The target is a STAS domain-containing protein from Cytophagales, possibly a single domain of it.

Target sequence: MDVYHEILPDRYVLLLTESPVSANGTAADTLARCLLQAWRSGKTSVWVDCSRLHHLPANARDLLLRYQKRLGRRSVKLVLSKPNAEVQHAFADVAPDARPEIRTTEAQPE

Starting nanobody, numbered sequentially along its chain: QVQLVESGGGLVQAGGSLRLSCAASRSISSLVLMGWYRQAPGKQRELVADILDDGSTNYADSVKGRFTIARDNAKNTAYLQMNSLKPEDTAVYYCNAIDERNPAEDLWGQGTQVTVSS

Modelled complex:
Amino acid sequence: MDVYHEILPDRYVLLLTESPVSANGTAADTLARCLLQAWRSGKTSVWVDCSRLHHLPANARDLLLRYQKRLGRRSVKLVLSKPNAEVQHAFADVAPDARPEIRTTEAQPE
Amino acid sequence: QVQLVESGGGLVQAGGSLRLSCAASRSISSLVLMGWYRQAPGKQRELVADILDDGSTNYADSVKGRFTIARDNAKNTAYLQMNSLKPEDTAVYYCNAIDERNPAEDLWGQGTQVTVSS
Repeated sequence: MDVYHEILPDRYVLLLTESPVSANGTAADTLARCLLQAWRSGKTSVWVDCSRLHHLPANARDLLLRYQKRLGRRSVKLVLSKPNAEVQHAFADVAPDARPEIRTTEAQPE
Repeated sequence: QVQLVESGGGLVQAGGSLRLSCAASRSISSLVLMGWYRQAPGKQRELVADILDDGSTNYADSVKGRFTIARDNAKNTAYLQMNSLKPEDTAVYYCNAIDERNPAEDLWGQGTQVTVSS
């Protein structure tokens, strides 16, 4: 899993993509660094674009739940945009207020 | 690895004050966040206060106006000033930090007991 970022006027965007088979072990560290940078950006929302992701690794899921708590304490919204059914199911056992907001359609582009 | 060591806990009467310290074993310049959690017997660990490296603070509603968090980068230490203590503040208090060099994992201290007698 690879992570890319884009800074928009009203949000910080992380794009999650499938990685080559040999890319492993660093995905959670990369995601954590990007989430931390998003948190330090001062944006009031962080959007994790899942449109190019088929499977969410367990360590990435746990990291997103941890950051949901961290960001929520400071009134920063964490949103998963365009997740497939498998990625949505990865959060099925988590209460809606304890998980990132899931949006199957992206907010209007700028 | 940065290690966190809490001190300043103890027994105090209701209405009293304590100041907790969390000393880091190395420079805290890479610690984006330092904070305090507490856990009472039979309860889940809860956030008390935290402070980012830019100085911005956040408090649990139950401690707002009574507790103050600060960090001193020169001393590699975070402080929690606890005033107007109540019996419900009785807990083990844990220092917490996030190191930007390993942001996937939280750092935790061993905890210090705070007991507030009625």

All structures and binding outcomes here are computational estimates, and none has been measured.

The first round makes three nanobody swaps: Leu52Tyr, Glu100Tyr and Glu105Asp. Leu52 rests against target Trp39 and Arg74, Glu100 forms a salt bridge with target Arg40, and Glu105 grazes target Arg66. Predicted binding shows a loss relative to the starting design. No reliable pose emerges; removing a charge pair and adding two bulky rings are both plausible causes.

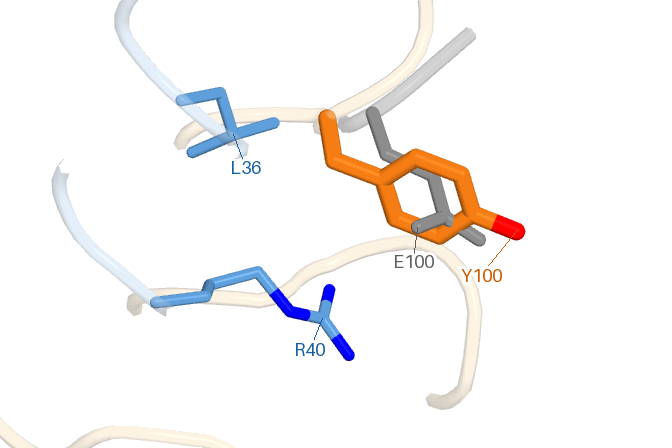
Glu100Tyr overlaid on the earlier pose near Leu36 and Arg40, with the old side chain gray, the new one orange and target residues blue. Throughout, dashed lines are the polar contacts of just the one model drawn; the text goes by what most predictions agree on, which may be fewer bonds.

Next come Asn58Gln, Ile98Gln and Ala104Glu. In CDR2, Asn58 hydrogen-bonds to the backbone of target Arg73 and leans on Arg74. In CDR3, Ile98 lies against target Arg70, and Ala104 makes a backbone hydrogen bond to target Arg66. What these swaps do to predicted binding is weaken it greatly. The variant cannot be placed with confidence, and no single swap can be blamed.

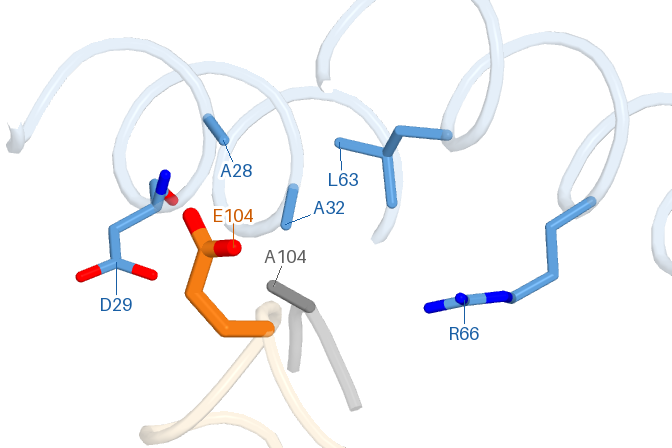
Ala104Glu overlaid on the earlier pose near target Ala28, Asp29, Leu63 and Arg66.

Asp50Asn, Glu100Phe and Arg101Lys follow. Asp50 pairs with target Arg74 and Glu100 with target Arg40, while Arg101 brushes target Arg33. Applied to the starting design, the set strongly disfavors modelled binding. The pose is uncertain, but losing two acids that face arginines is a likely cost.

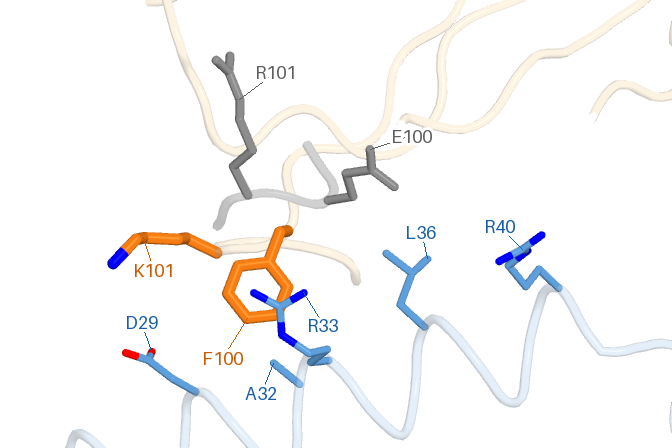
Glu100Phe and Arg101Lys near target Arg33, Leu36 and Arg40.

Asp50Glu, Thr57Ser and Glu100Asp revisit the same two salt bridges, along with a CDR2 threonine that skims target Arg74. The computed result is a gain in binding, and all three swaps carry forward. Glu50 lies against target Trp39 and pairs with Arg73, Asp100 makes a backbone hydrogen bond to target Arg33, and Ser57 stays peripheral. Nanobody Pro103 and Ala104 gain contact with target Asp29, while Tyr37 loses its bond to target Arg73 and Leu52 leaves target Arg74. Changing the acids' reach while keeping their charge may reseat the loops, though the credit cannot be divided.

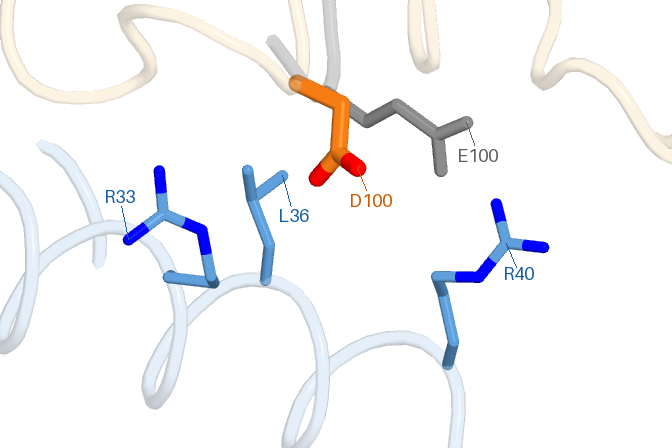
Glu100Asp near target Arg33, Leu36 and Arg40.

The next round tries Ser56Tyr, Ile98Trp and Pro103Gln. Ser56 now only grazes target Arg74, Ile98 sits against target Leu36 and Arg70, and Pro103 covers target Asp29, Ala32 and Arg33. These swaps are predicted to weaken binding sharply. No dependable pose results; larger side chains may crowd the interface, or the loop may need proline's rigidity.

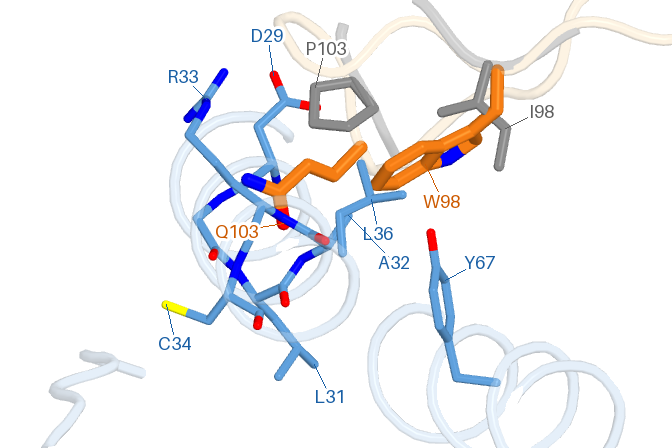
Pro103Gln and Ile98Trp overlaid on the earlier pose near target Asp29, Ala32, Arg33, Leu36 and Tyr67.

Ile98Glu alone replaces the side chain lying against target Leu36 and Arg70. Applied to the best design so far, it heavily disfavors predicted binding. The model finds no convincing arrangement. Although an arginine is nearby, this spot probably needs a hydrophobic group, since burying a charge beside leucine is costly.

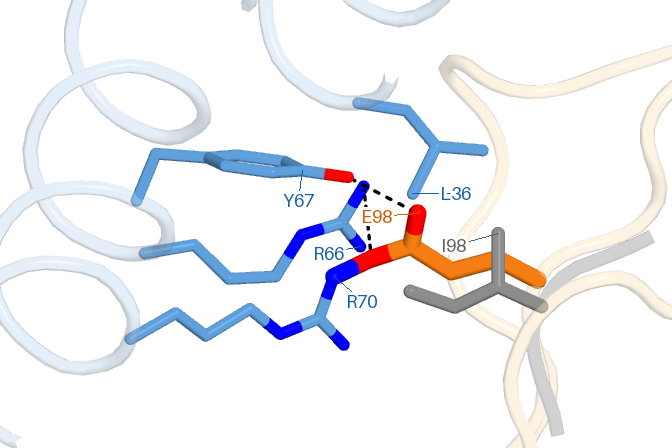
Ile98Glu near target Leu36, Arg66, Tyr67 and Arg70.

Leu33Phe, Asn58Asp and Asp100Pro span all three CDRs. Leu33 touches target Trp39, Asn58 is now at the edge of target Arg74, and Asp100 has its backbone bond to target Arg33. For modelled binding, the result is a loss. Phe33 keeps the tryptophan contact and Asp58 meets target Arg73, but Pro100 only brushes Arg33. Nanobody Glu50 also leaves target Trp39, and Pro103 leaves target Asp29. Proline has neither a charge nor a backbone NH, which may contribute.

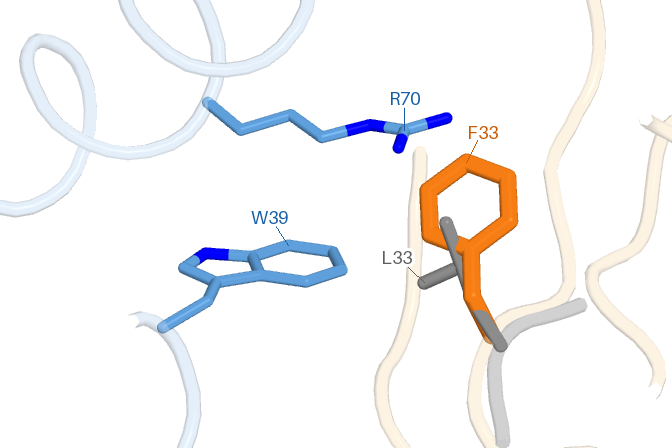
Leu33Phe near target Trp39 and Arg70.

Gly55Ser changes a CDR2 residue with no lasting target contact. What it does to predicted binding is leave it about as is, and it is not kept. Serine makes no steady contact either, so the position probably lies outside the interface.

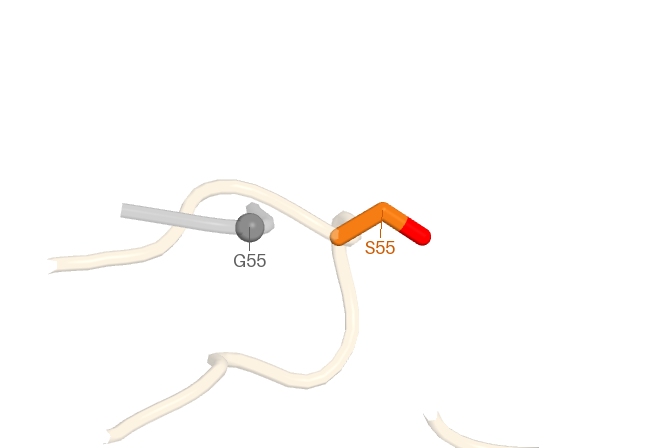
Gly55Ser, with no target residue close enough to draw.

Leu52Ile, Asn58Arg and Ile98Arg come next. Leu52 rests on target Trp39, Asn58 skims target Arg74, and Ile98 meets target Leu36 and Arg70. Together they are expected to disfavor binding strongly. There is no trustworthy pose, but two added positive charges could well be repelled by this arginine-rich surface.

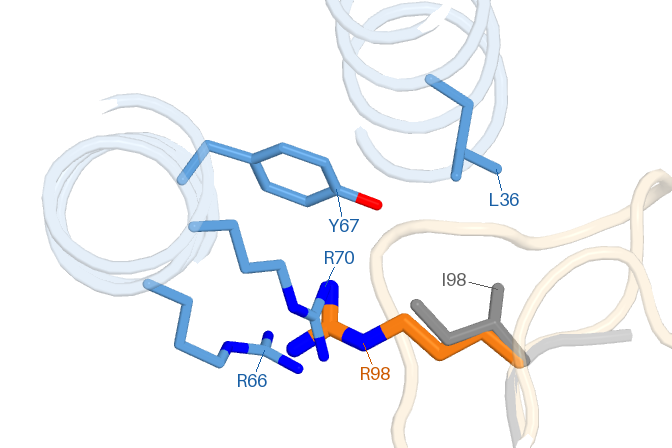
Ile98Arg overlaid on the earlier pose near target Leu36, Arg66, Tyr67 and Arg70.

Ala104His alters a residue nestled against target Ala28, Asp29 and Leu63, with backbone hydrogen bonds to Asp29 and Arg66. Computed binding falls below that of the best design so far. Histidine keeps those neighbors and the Arg66 bond, and its link to Asp29 becomes a side-chain hydrogen bond. Nanobody Ile98 loses target Leu36, suggesting that the ring nudges CDR3 out of place.

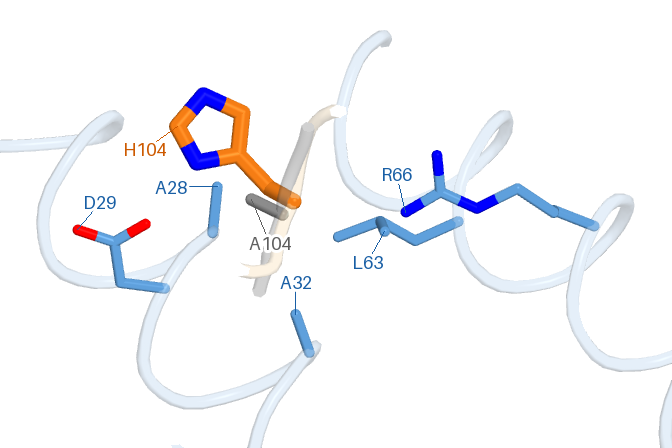
Ala104His near target Ala28, Asp29, Leu63 and Arg66.

Pro103Leu replaces the ring covering target Asp29, Ala32 and Arg33. Its predicted effect is to weaken binding greatly. Leucine keeps Ala32 and Arg33 but misses Asp29. Elsewhere, nanobody Glu50, Ile98 and Asp100 lose their links to target Arg73, Leu36 and Arg33, respectively. Such scattered losses suggest that proline holds the loop in a shape the wider interface depends on.

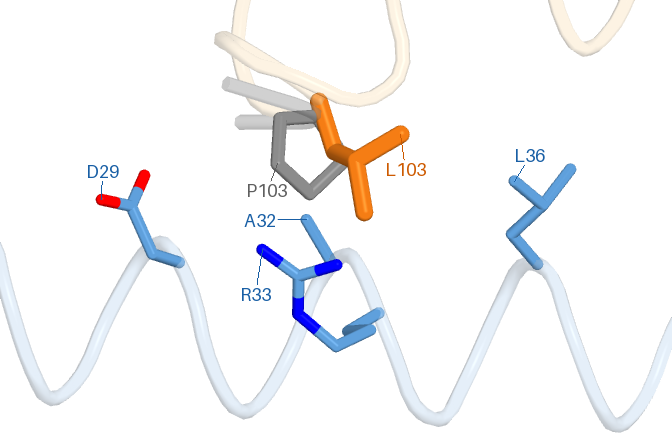
Pro103Leu near target Asp29, Ala32, Arg33 and Leu36.

Another round combines Ser57Asp, Ile98Phe and Ala104Lys. Ser57 grazes target Arg74, Ile98 contacts target Leu36 and Arg70, and Ala104 fits against target Ala28, Asp29 and Leu63. The combination strongly disfavors modelled binding. Its pose is unresolved, though extra bulk at either CDR3 position could be responsible.

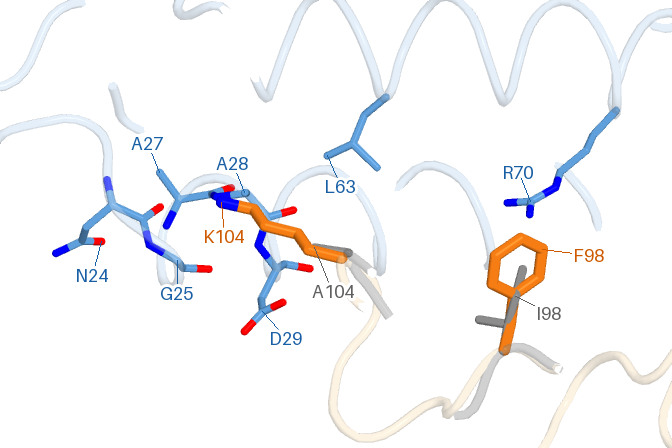
Ala104Lys and Ile98Phe overlaid on the earlier pose near target Ala28, Asp29, Leu63 and Arg70.

Ala104Trp changes only that alanine, with its close target neighbors and backbone bonds to Asp29 and Arg66. The result is a large loss in predicted binding. No credible pose remains. Every replacement tried here is larger than alanine and appears in a poorer design, and the two single swaps point to limited room.

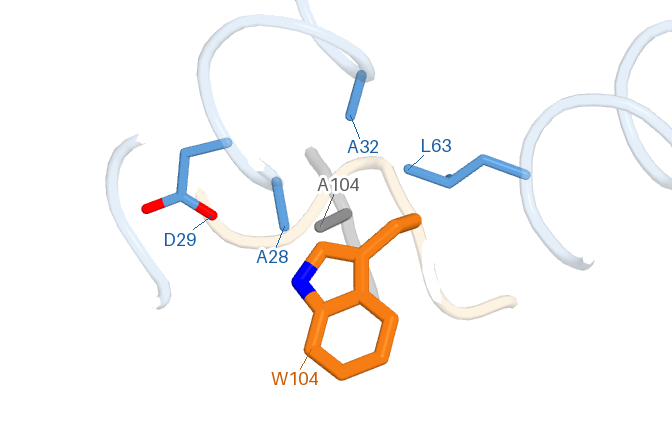
Ala104Trp near target Ala28, Asp29, Ala32 and Leu63.

Ile98Leu moves a branch on the side chain facing target Leu36 and Arg70. It leaves computed binding essentially unchanged and is not adopted. Leucine lightly touches target Leu36, Trp39, Tyr67 and Arg70. Nanobody Leu52 regains target Arg74 and Arg101 makes a backbone bond to target Arg33, while Pro103 and Ala104 lose links to target Asp29. Matching isoleucine's size and hydrophobicity seems sufficient.

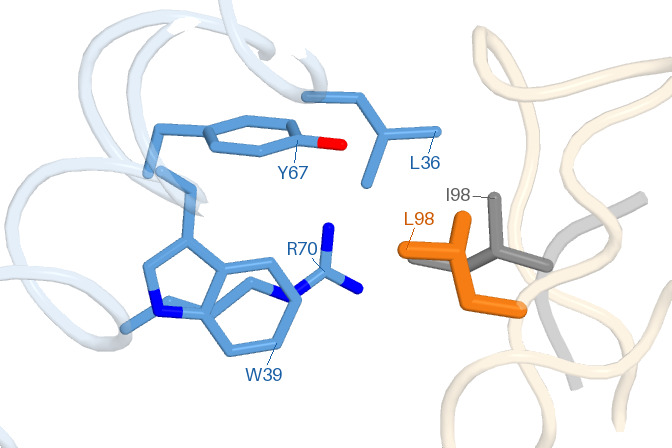
Ile98Leu near target Leu36, Trp39, Tyr67 and Arg70.

Leu33Arg, Leu52Pro and Glu105Ala replace two leucines resting on target Trp39 and an acid brushing target Arg66. Applied together, they severely disfavor predicted binding. With no secure pose to inspect, one can only infer that the tryptophan loses its hydrophobic cover, or that added positive charge or a distorted CDR2 interferes.

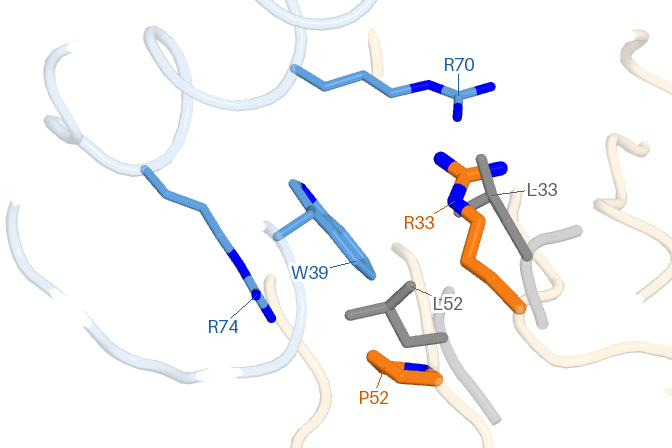
Leu52Pro and Leu33Arg near target Trp39, Arg70 and Arg74.

Asp106Glu lengthens a CDR3 acid that forms salt bridges with target Arg66 and Arg70. The result is a large gain in predicted binding, and the swap carries forward. Glu106 keeps both bridges and also lies along Arg66. Nanobody Glu50 switches its salt bridge from target Arg73 to Arg70, and Ser56 hydrogen-bonds to target Trp39, although Ile98 loses target Leu36. The extra methylene probably lets the acid reach both arginines while CDR2 settles into a better position.

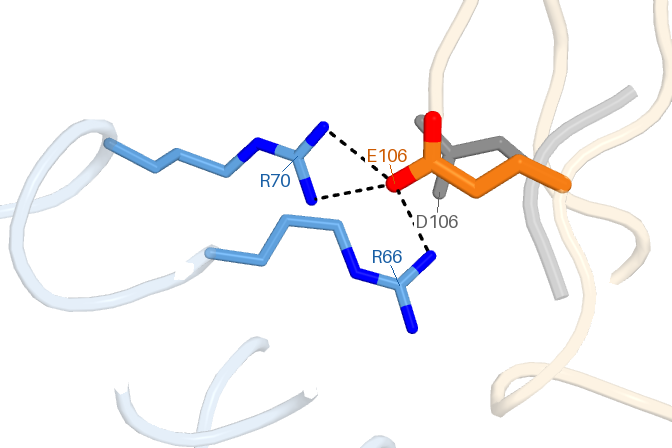
Asp106Glu near target Arg66 and Arg70.

Leu52Ile, Asp54Asn and Ser57Lys all fall in CDR2. Leu52 touches target Trp39, Asp54 skims target Arg40, and Ser57 now has a backbone hydrogen bond to target Arg74. Predicted binding stays roughly level, so the swaps are not kept. Ile52 retains Trp39 and adds Arg40, Asn54 remains marginal, and Lys57 preserves the bond. Position 57 probably tolerates a positive charge because its contact runs through the backbone.

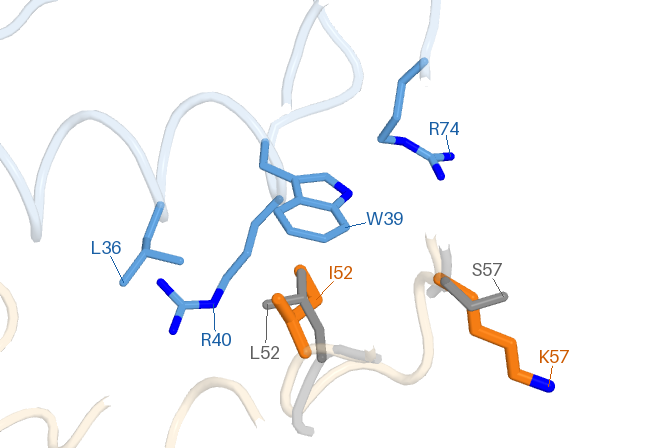
Leu52Ile and Ser57Lys near target Leu36, Trp39, Arg40 and Arg74.

The best design overall carries Asp50Glu, Thr57Ser, Glu100Asp and Asp106Glu. Its modelled interface is confident, and it is predicted to bind far better than the starting nanobody.

Final sequence: QVQLVESGGGLVQAGGSLRLSCAASRSISSLVLMGWYRQAPGKQRELVAEILDDGSSNYADSVKGRFTIARDNAKNTAYLQMNSLKPEDTAVYYCNAIDDRNPAEELWGQGTQVTVSS

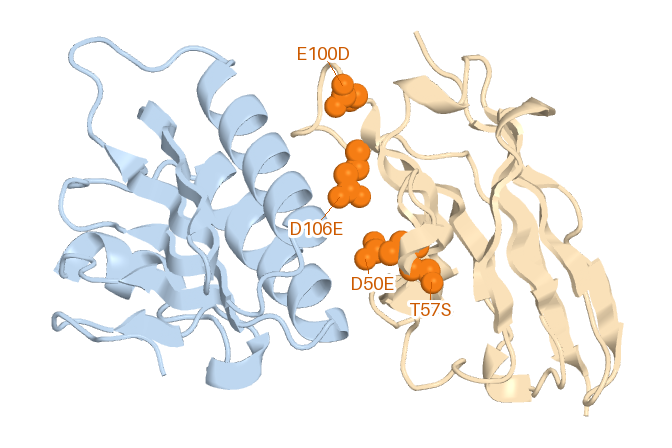
The final complex, with the target pale blue, the nanobody pale orange and side chains that differ from the start as orange spheres.

Against this helical, arginine-rich face, the predictions favor acids of the right length. Nanobody Glu106, the clearest individual gain, bridges target Arg66 and Arg70; Glu50 also pairs with Arg70, and Asp53 with target Arg40. Asp100 belongs to the favored set too, with a backbone bond to target Arg33.

The predictions also favor hydrophobic cover for target Trp39 from nanobody positions 33 and 52, alongside polar Ser56 and Asn58, which hydrogen-bond to target Arg74. CDR3 does best with isoleucine or leucine at 98, rigid proline at 103 and small alanine at 104, the last two fitting around target Asp29. Positions 54, 55 and 57 appear more forgiving.

The changes to avoid, on these predictions, are a charge at 98, bulk at 104 and loss of Pro103. Removing the salt-bridging acids or pointing new arginines at the target also looks unfavorable, though that evidence comes only from combined swaps.